Client: The target is an XRE family transcriptional regulator from Bacillota: MIFDFGYRLRELRENKDLTQTQVAKRLNLSKTTISGYENNIKTPSLDVLVKLSILYGVSSDYILGLENRKLLQIDGLTMNQEEILKMILGEFRSMNKKAPAADK

The starting nanobody is: EVQLLESGGGEVQPGGSLRLSCAASGFILSNDWMSWYRQAPGKQREWVSEIVYGDYTFYAESVKGRFTISRDNAKNTLYLQMSSLRAEDTAVYYCAKISGGHFSKSGIHWGQGTLVTVKP

A model of the two together, with the target as the first chain:
Amino acid sequence: MIFDFGYRLRELRENKDLTQTQVAKRLNLSKTTISGYENNIKTPSLDVLVKLSILYGVSSDYILGLENRKLLQIDGLTMNQEEILKMILGEFRSMNKKAPAADK
Amino acid sequence: EVQLLESGGGEVQPGGSLRLSCAASGFILSNDWMSWYRQAPGKQREWVSEIVYGDYTFYAESVKGRFTISRDNAKNTLYLQMSSLRAEDTAVYYCAKISGGHFSKSGIHWGQGTLVTVKP
Repeated sequence: MIFDFGYRLRELRENKDLTQTQVAKRLNLSKTTISGYENNIKTPSLDVLVKLSILYGVSSDYILGLENRKLLQIDGLTMNQEEILKMILGEFRSMNKKAPAADK
Repeated sequence: EVQLLESGGGEVQPGGSLRLSCAASGFILSNDWMSWYRQAPGKQREWVSEIVYGDYTFYAESVKGRFTISRDNAKNTLYLQMSSLRAEDTAVYYCAKISGGHFSKSGIHWGQGTLVTVKP
């Protein structure tokens, strides 16, 4: 199975309502280079992959399709703070399961 | 609802310094993608700086080395420390939240702006 890397990048950019030119400017790349990545014409170097990961706030594994879950970075939290966060997430997930039938 | 309120603008002499503040409400701004933009009279709004997840920062070349973006999570406030100000820095400065569609479909949430004037 070949993962659509270009589509993943386009999705990340569009979810932020940014143009290819705006992303290119942040990374000191050309619009054509960003377009090339998003259309699977070019493959980013490891350095560029790291910059994309940092800019979009996602792991490189997520960009590459090697991570099936959305994850939060919780480094630096105390155990108590982690437990509070887990409780909040549990509540949100429960609320989402009670969405109107049209959402299921 | 997401609300952003800028303050700290004013008049300053060339070479002077100002610190802009952006008070956020309706969300916790820590770890969010927050940006500063500016719009000079008669020009299009342009990107200045941003802070992203993990507190990594990015700067437009025109302000690199002179401006510093930061945030104070306890006050839920974004800052832009501006130094070595020049006449071309005169603009209305806007705080922005770069959304991933969580609070809206997608888009940039804008503040009202604060005017910075650098006298010739």

Consultant: Every structure and outcome here is a computed prediction, and none has been tested experimentally.

Client: With each chain numbered sequentially, the first design is Y53N/F58M in the binder's CDR2. Y53 rests against target Q73, and F58 against target I54 and L55. Is this likely to hurt the interaction?

Consultant: Yes, it is predicted to hurt, so the starting design remains the current lead. The variant has no reliable placement on the target. Methionine may cover those hydrophobic residues less well than a ring, but either swap could be responsible.

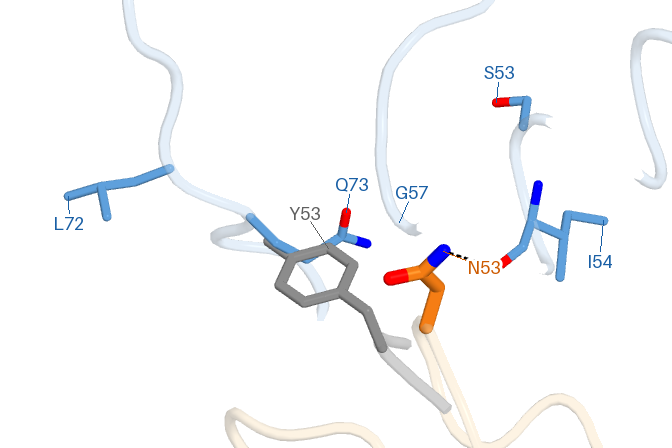
Y53N near target I54, G57 and Q73, with the old side chain gray, the new one orange and target residues blue. These views use one predicted model apiece and draw its polar contacts as dashes; the discussion ignores those that don't recur across predictions.

Client: Binder W33 in CDR1 lies against target K16, L18, L55 and Y56, while G100 in CDR3 grazes target N15 and K16. With W33F/G100E as the only difference, would binding stay the same?

Consultant: No, predicted binding decreases, and the binder's placement is uncertain. Phenylalanine may be too small to span tryptophan's patch, though the glutamate could also contribute.

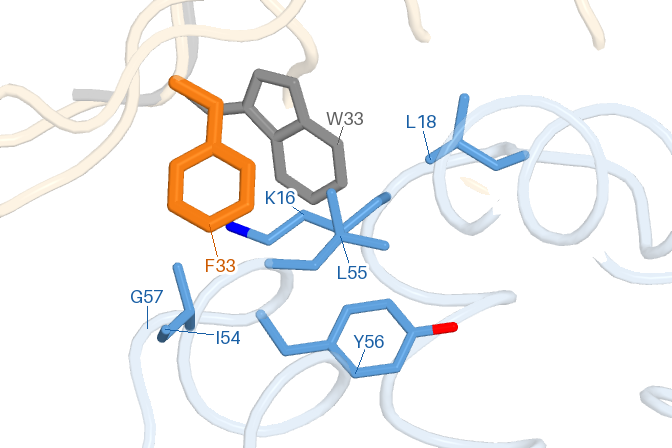
W33F overlaid on the earlier pose, beside target K16, L18, L55 and Y56.

Client: In CDR3, S106 brushes target E14, N15 and D17, and G107 brushes D17. Does S106I/G107R tighten or loosen the modelled complex?

Consultant: It loosens it, leaving no trustworthy contacts to read. Two bulky side chains might crowd a stretch of loop that previously held small ones.

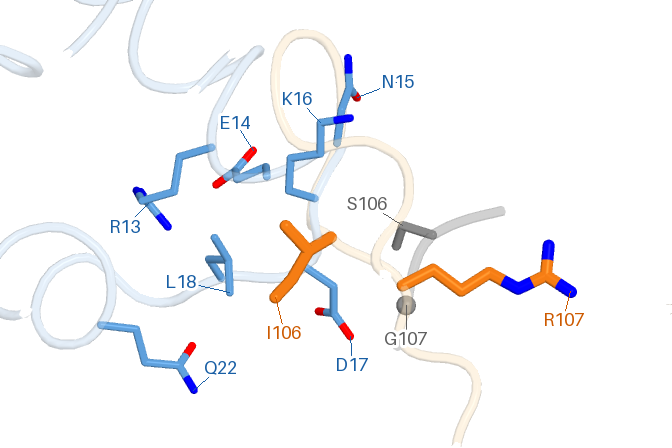
S106I/G107R overlaid on the earlier pose, near target E14, N15 and D17.

Client: Does W33F/S99A cost us anything? It changes that tryptophan again, along with CDR3's S99, which lightly touches target N15 and K16.

Consultant: Yes, predicted binding drops, with no dependable pose. Both designs containing W33F fare worse, which casts suspicion on it, although neither isolates it.

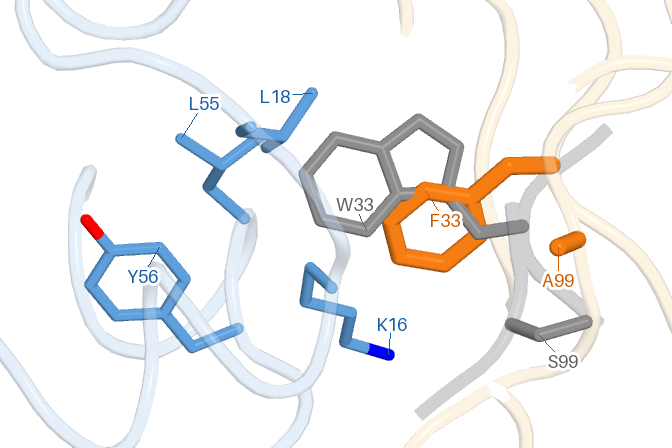
W33F/S99A with target K16, L18, L55 and Y56.

Client: Is Y53R/G107K likely to hurt? It replaces the binder tyrosine resting on target Q73 and the glycine skimming target D17.

Consultant: No, predicted binding stays about the same, so the current lead stands. R53 only grazes Q73, and K107 finds no lasting partner. The binder shifts, and its H102 hydrogen-bonds to target N15 and Y56 and meets G57. Meanwhile, binder W33, Y37 and V52 lose their contacts with target L55, R26 and I54, respectively. The gains and losses plausibly cancel.

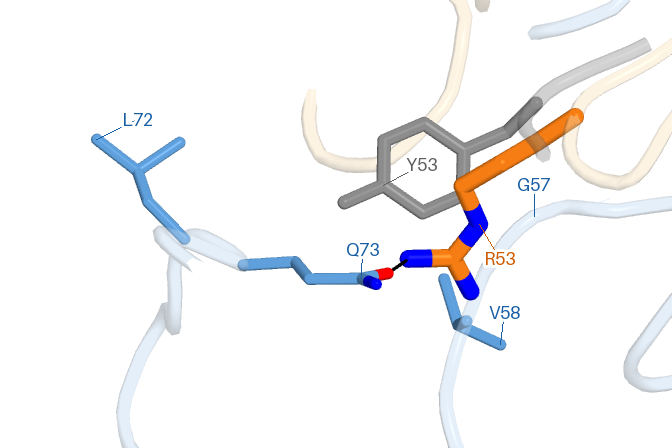
Y53R near target G57, V58, L72 and Q73.

Client: If those same positions became Y53S/G107K instead, would binding match the current lead's?

Consultant: Yes, roughly, in the prediction. Binder S53 skims target Q73, K107 stays unengaged, and the pose shifts with the same losses. This time binder F103 meets target Y62, and binder S106 hydrogen-bonds to the backbone of target N15. Similar results with serine and arginine suggest that position 53 is tolerant in this setting.

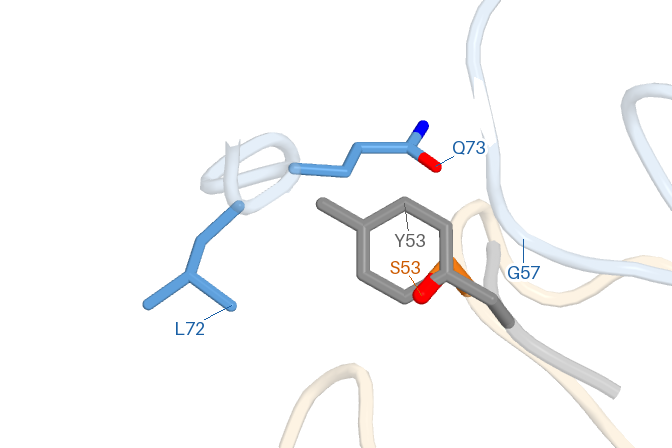
Y53S near target G57, L72 and Q73.

Client: E50 in CDR2 forms a salt bridge with target R26, and G101 in CDR3 grazes target N15. Does E50Q/G101Q tighten or loosen the complex?

Consultant: The modelled complex loosens, and its arrangement becomes unclear. Glutamine lacks the negative charge that pairs with R26, a likely cause, though added bulk at binder position 101 may matter too.

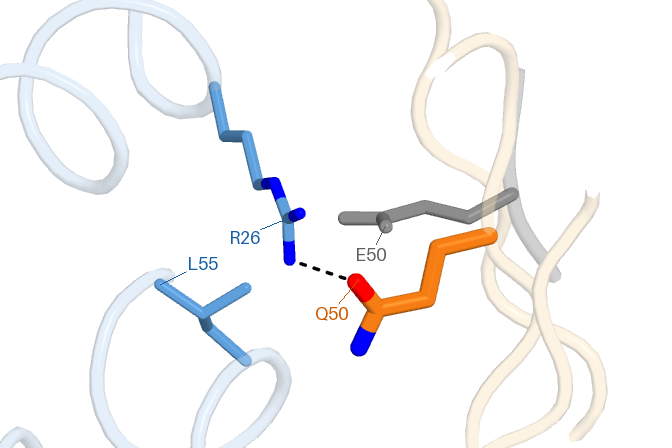
E50Q beside target R26 and L55.

Client: Does Y53R/S99P cost us binding? Binder Y53 leans on target Q73, and S99 has only glancing contact with target N15 and K16.

Consultant: No, it gains predicted binding and becomes the current lead. R53 hydrogen-bonds to the backbone of target G57. P99 settles against target K16 and D17, with its backbone hydrogen-bonded to K16, and binder H102 now rests on target N15. Proline may stiffen CDR3 in a useful shape, but this design cannot separate the two swaps.

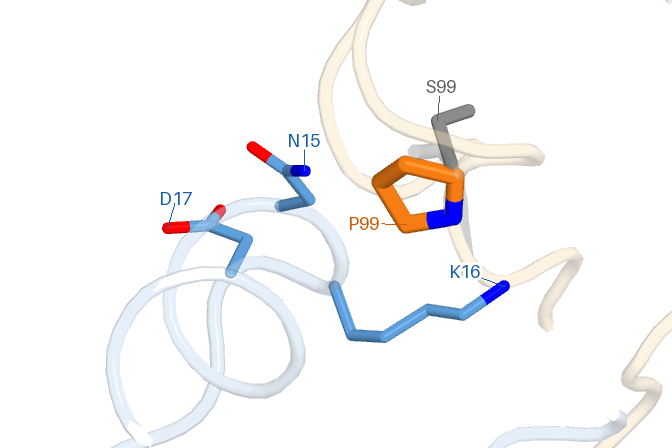
S99P beside target N15, K16 and D17.

Client: D55 in CDR2 has no lasting target contact, while H102 in CDR3 touches and hydrogen-bonds to target N15. Is D55G/H102G likely to hurt?

Consultant: Yes, it is predicted to hurt badly, and no convincing pose emerges. Glycine removes the side chain that meets N15, and both loops may become too flexible.

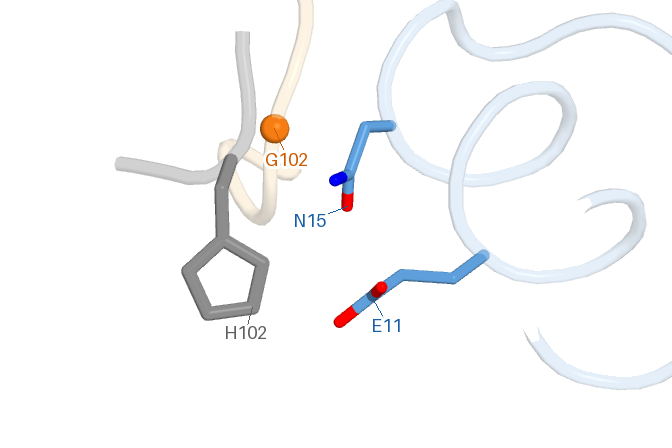
H102G overlaid on the earlier pose, near target E11 and N15.

Client: If E50G were the only difference from the current lead, replacing the glutamate paired with target R26, would binding hold?

Consultant: No, predicted binding falls sharply, and the binder cannot be placed reliably. This lone swap shows that position 50 matters in the model, probably through its salt bridge.

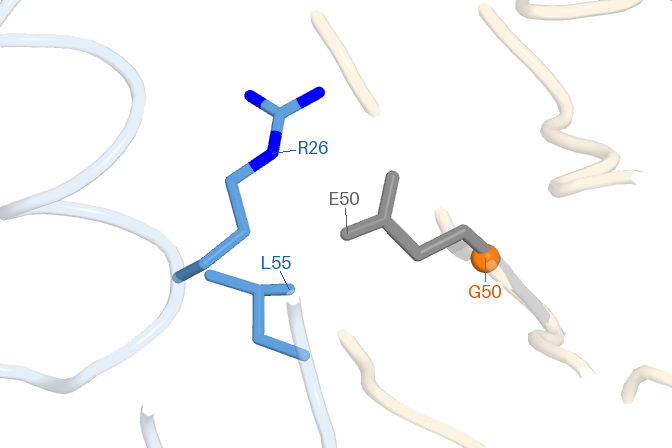
E50G overlaid on the earlier pose, beside target R26 and L55.

Client: In CDR2, the binder's own Y56 lies on target I54, and F58 covers target I54 and L55. Does Y56F/F58V tighten or loosen the modelled complex?

Consultant: It loosens it greatly, leaving the pose unresolved. Valine may be too short to cover that hydrophobic helix surface, although losing the tyrosine hydroxyl could also count.

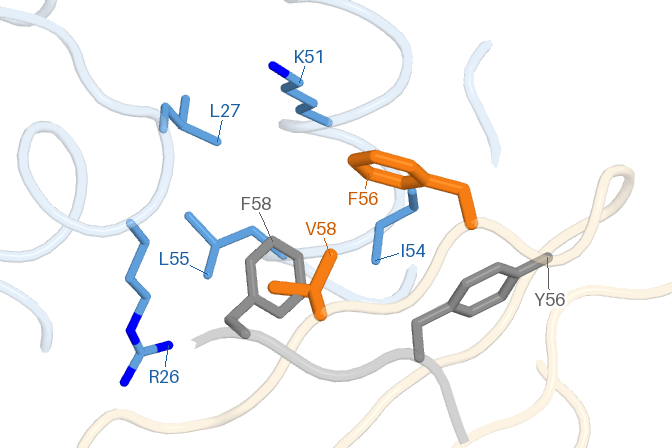
Y56F/F58V with target R26, L27, K51, I54 and L55.

Client: Does E50D cost us anything? That binder glutamate lies against target R26 and pairs with its charge.

Consultant: No, predicted binding improves greatly, and this becomes the current lead. D50 keeps both the packing and the salt bridge, while binder H102 stops resting on target N15. The contacts don't explain so large a gain. Perhaps the shorter acid holds the same charge in a better position.

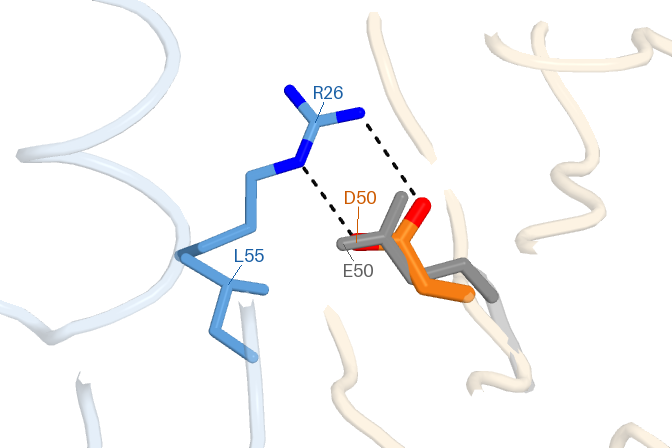
E50D beside target R26 and L55.

Client: Binder W33 now touches target K16, L18, R26, L55 and Y56. Is W33E likely to harm the interaction?

Consultant: Yes, severely, according to the prediction. E33 forms a salt bridge with K16, and binder F58 reaches R26, but the tryptophan's broad packing disappears, and binder I98 and P99 lose hold of K16. A charge pair apparently cannot replace a large ring on this partly hydrophobic patch.

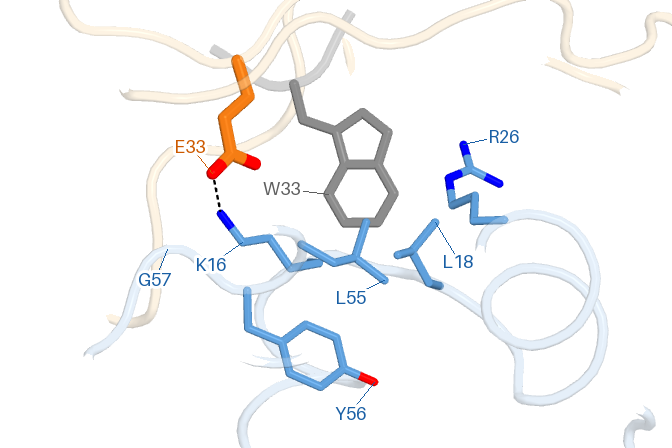
W33E among target K16, L18, R26, L55 and Y56.

Client: In CDR3, I98 rests on target K16, and I108 grazes target D17 and L18. Would binding stay the same with I98Q/I108R?

Consultant: No, it is predicted to increase, making this the current lead. R108 forms a salt bridge with D17 and hydrogen-bonds to the backbones of K16 and D17. Q98 only brushes target K16 and R26, and binder P99 loses its packing against D17. The arginine's polar contacts plausibly outweigh the lost packing, though neither swap appears alone.

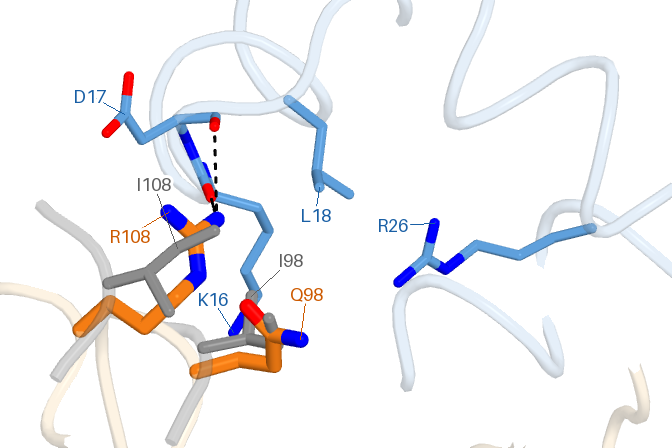
I98Q/I108R with target K16, D17, L18 and R26.

Client: W33Q/R108E replaces that arginine and the tryptophan spanning target K16, L18, L55 and Y56. Does the modelled complex tighten or loosen?

Consultant: It loosens greatly. Q33 merely skims K16 and L55, and E108 has no stable partner. Binder P99 regains contact with target D17 but loses its hydrogen bond to K16. Both swaps could contribute, since one removes the ring and the other puts a negative charge near D17.

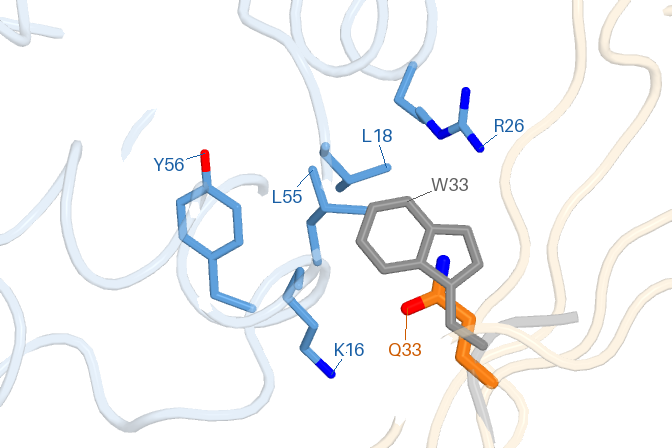
W33Q among target K16, L18, R26, L55 and Y56.

Client: Binder D50 pairs with target R26, and F58 sits against target I54 and L55. Is there a cost to D50L/F58V?

Consultant: Yes, a large loss of predicted binding, with no credible pose. Every design that removes the acid at position 50 fares worse, but F58V also appears in an earlier large loss, so the blame cannot be divided.

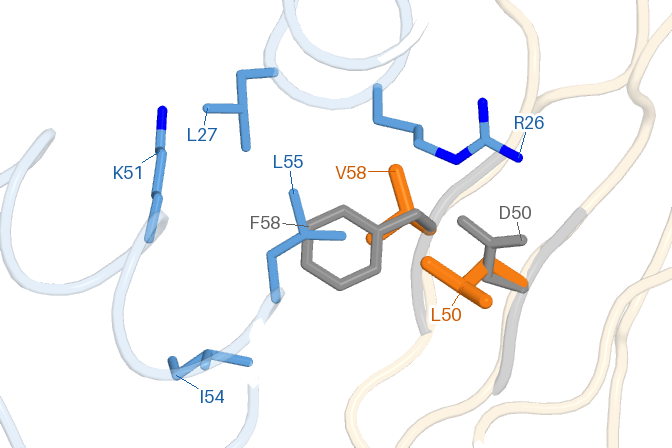
D50L/F58V overlaid on the earlier pose, near target R26, I54 and L55.

Client: Binder P99 presses against target K16 and hydrogen-bonds to it through the backbone. Is P99Q likely to hurt?

Consultant: Yes, binding is expected to weaken. Q99 only grazes target N15, binder W33 loses target Y56, and R108 loses its bond to the K16 backbone. Binder R53, F58 and Q98 gain contacts with target G57, R26 and K16, respectively, but apparently too little to compensate. This supports the idea that proline shapes the loop.

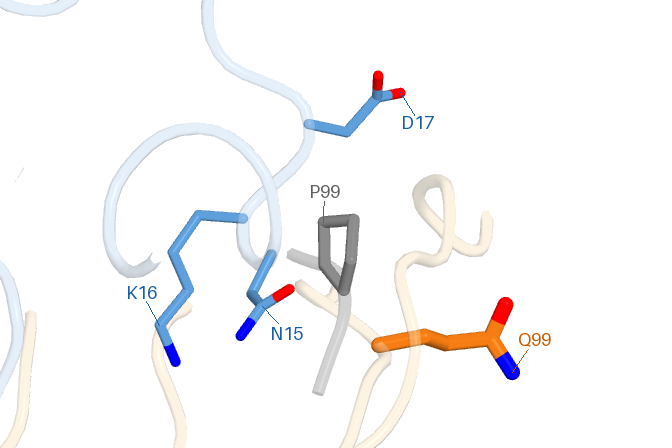
P99Q beside target N15, K16 and D17.

Client: V52 in CDR2 nestles against target I54. With V52F alone, would binding be unchanged?

Consultant: No, predicted binding drops steeply. F52 reaches both I54 and L55 on the target, and binder F58 meets target R26. However, binder W33 loses target L55 and Y56, and P99 loses its hydrogen bond to target K16. The added ring seems to displace more valuable contacts.

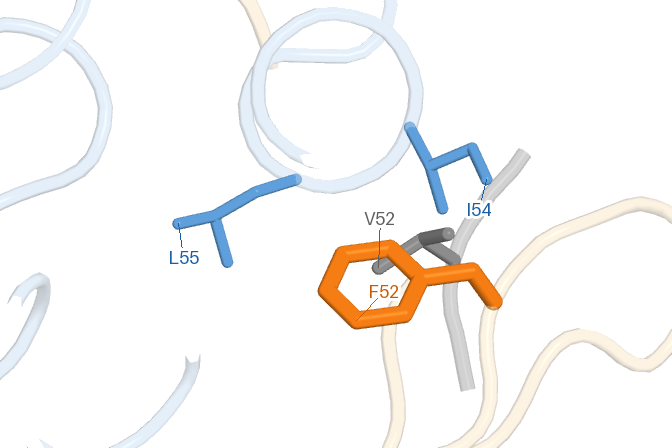
V52F beside target I54 and L55.

Client: Does V52M, replacing the same valine on target I54, tighten or loosen the modelled complex?

Consultant: It loosens it, though less than V52F. M52 also reaches target I54 and L55, and binder F58 and E61 meet target R26 and N28, respectively. Yet W33 and P99 suffer the same losses. Extra bulk again looks responsible, with flexible methionine perhaps easier to accommodate.

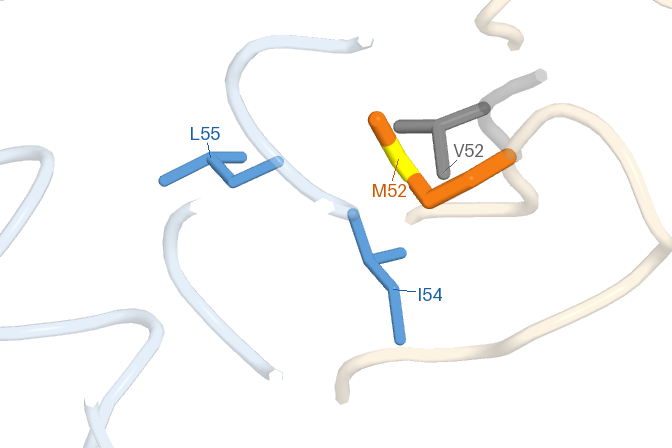
V52M beside target I54 and L55.

Client: Which design is best overall?

Consultant: The current lead, carrying E50D/Y53R/I98Q/S99P/I108R. It is predicted to bind far better than the starting nanobody, and its interface is modelled with confidence.

Its sequence is: EVQLLESGGGEVQPGGSLRLSCAASGFILSNDWMSWYRQAPGKQREWVSDIVRGDYTFYAESVKGRFTISRDNAKNTLYLQMSSLRAEDTAVYYCAKQPGGHFSKSGRHWGQGTLVTVKP

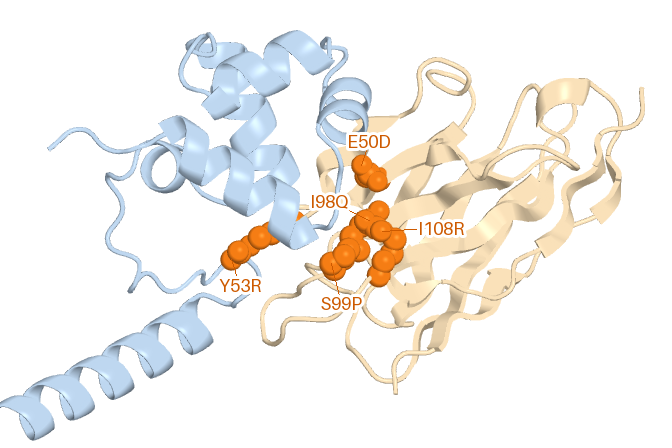
The whole final complex, with the target pale blue, the binder pale orange and side chains that differ from the start as orange spheres.

Client: What does this target want from a binder?

Consultant: The predictions favor tryptophan at binder position 33, spanning target K16, L18, L55 and Y56. They favor an acid at 50, preferably aspartate, paired with target R26, which the binder's framework residues Y37 and W47 also contact. The hydrophobic surface at target I54 and L55 suits a compact valine at 52 alongside binder Y56 and F58, although those aromatics are only ever changed in paired swaps.

In CDR3, the predictions favor proline at 99 against target K16 and, on evidence from paired swaps, arginine at 108 facing target D17. They disfavor shrinking W33, removing the charge at 50, enlarging V52 and, less certainly, shortening F58 or placing an acid at 108. An extra contact is a poor trade when it disturbs the ones that carry the interface.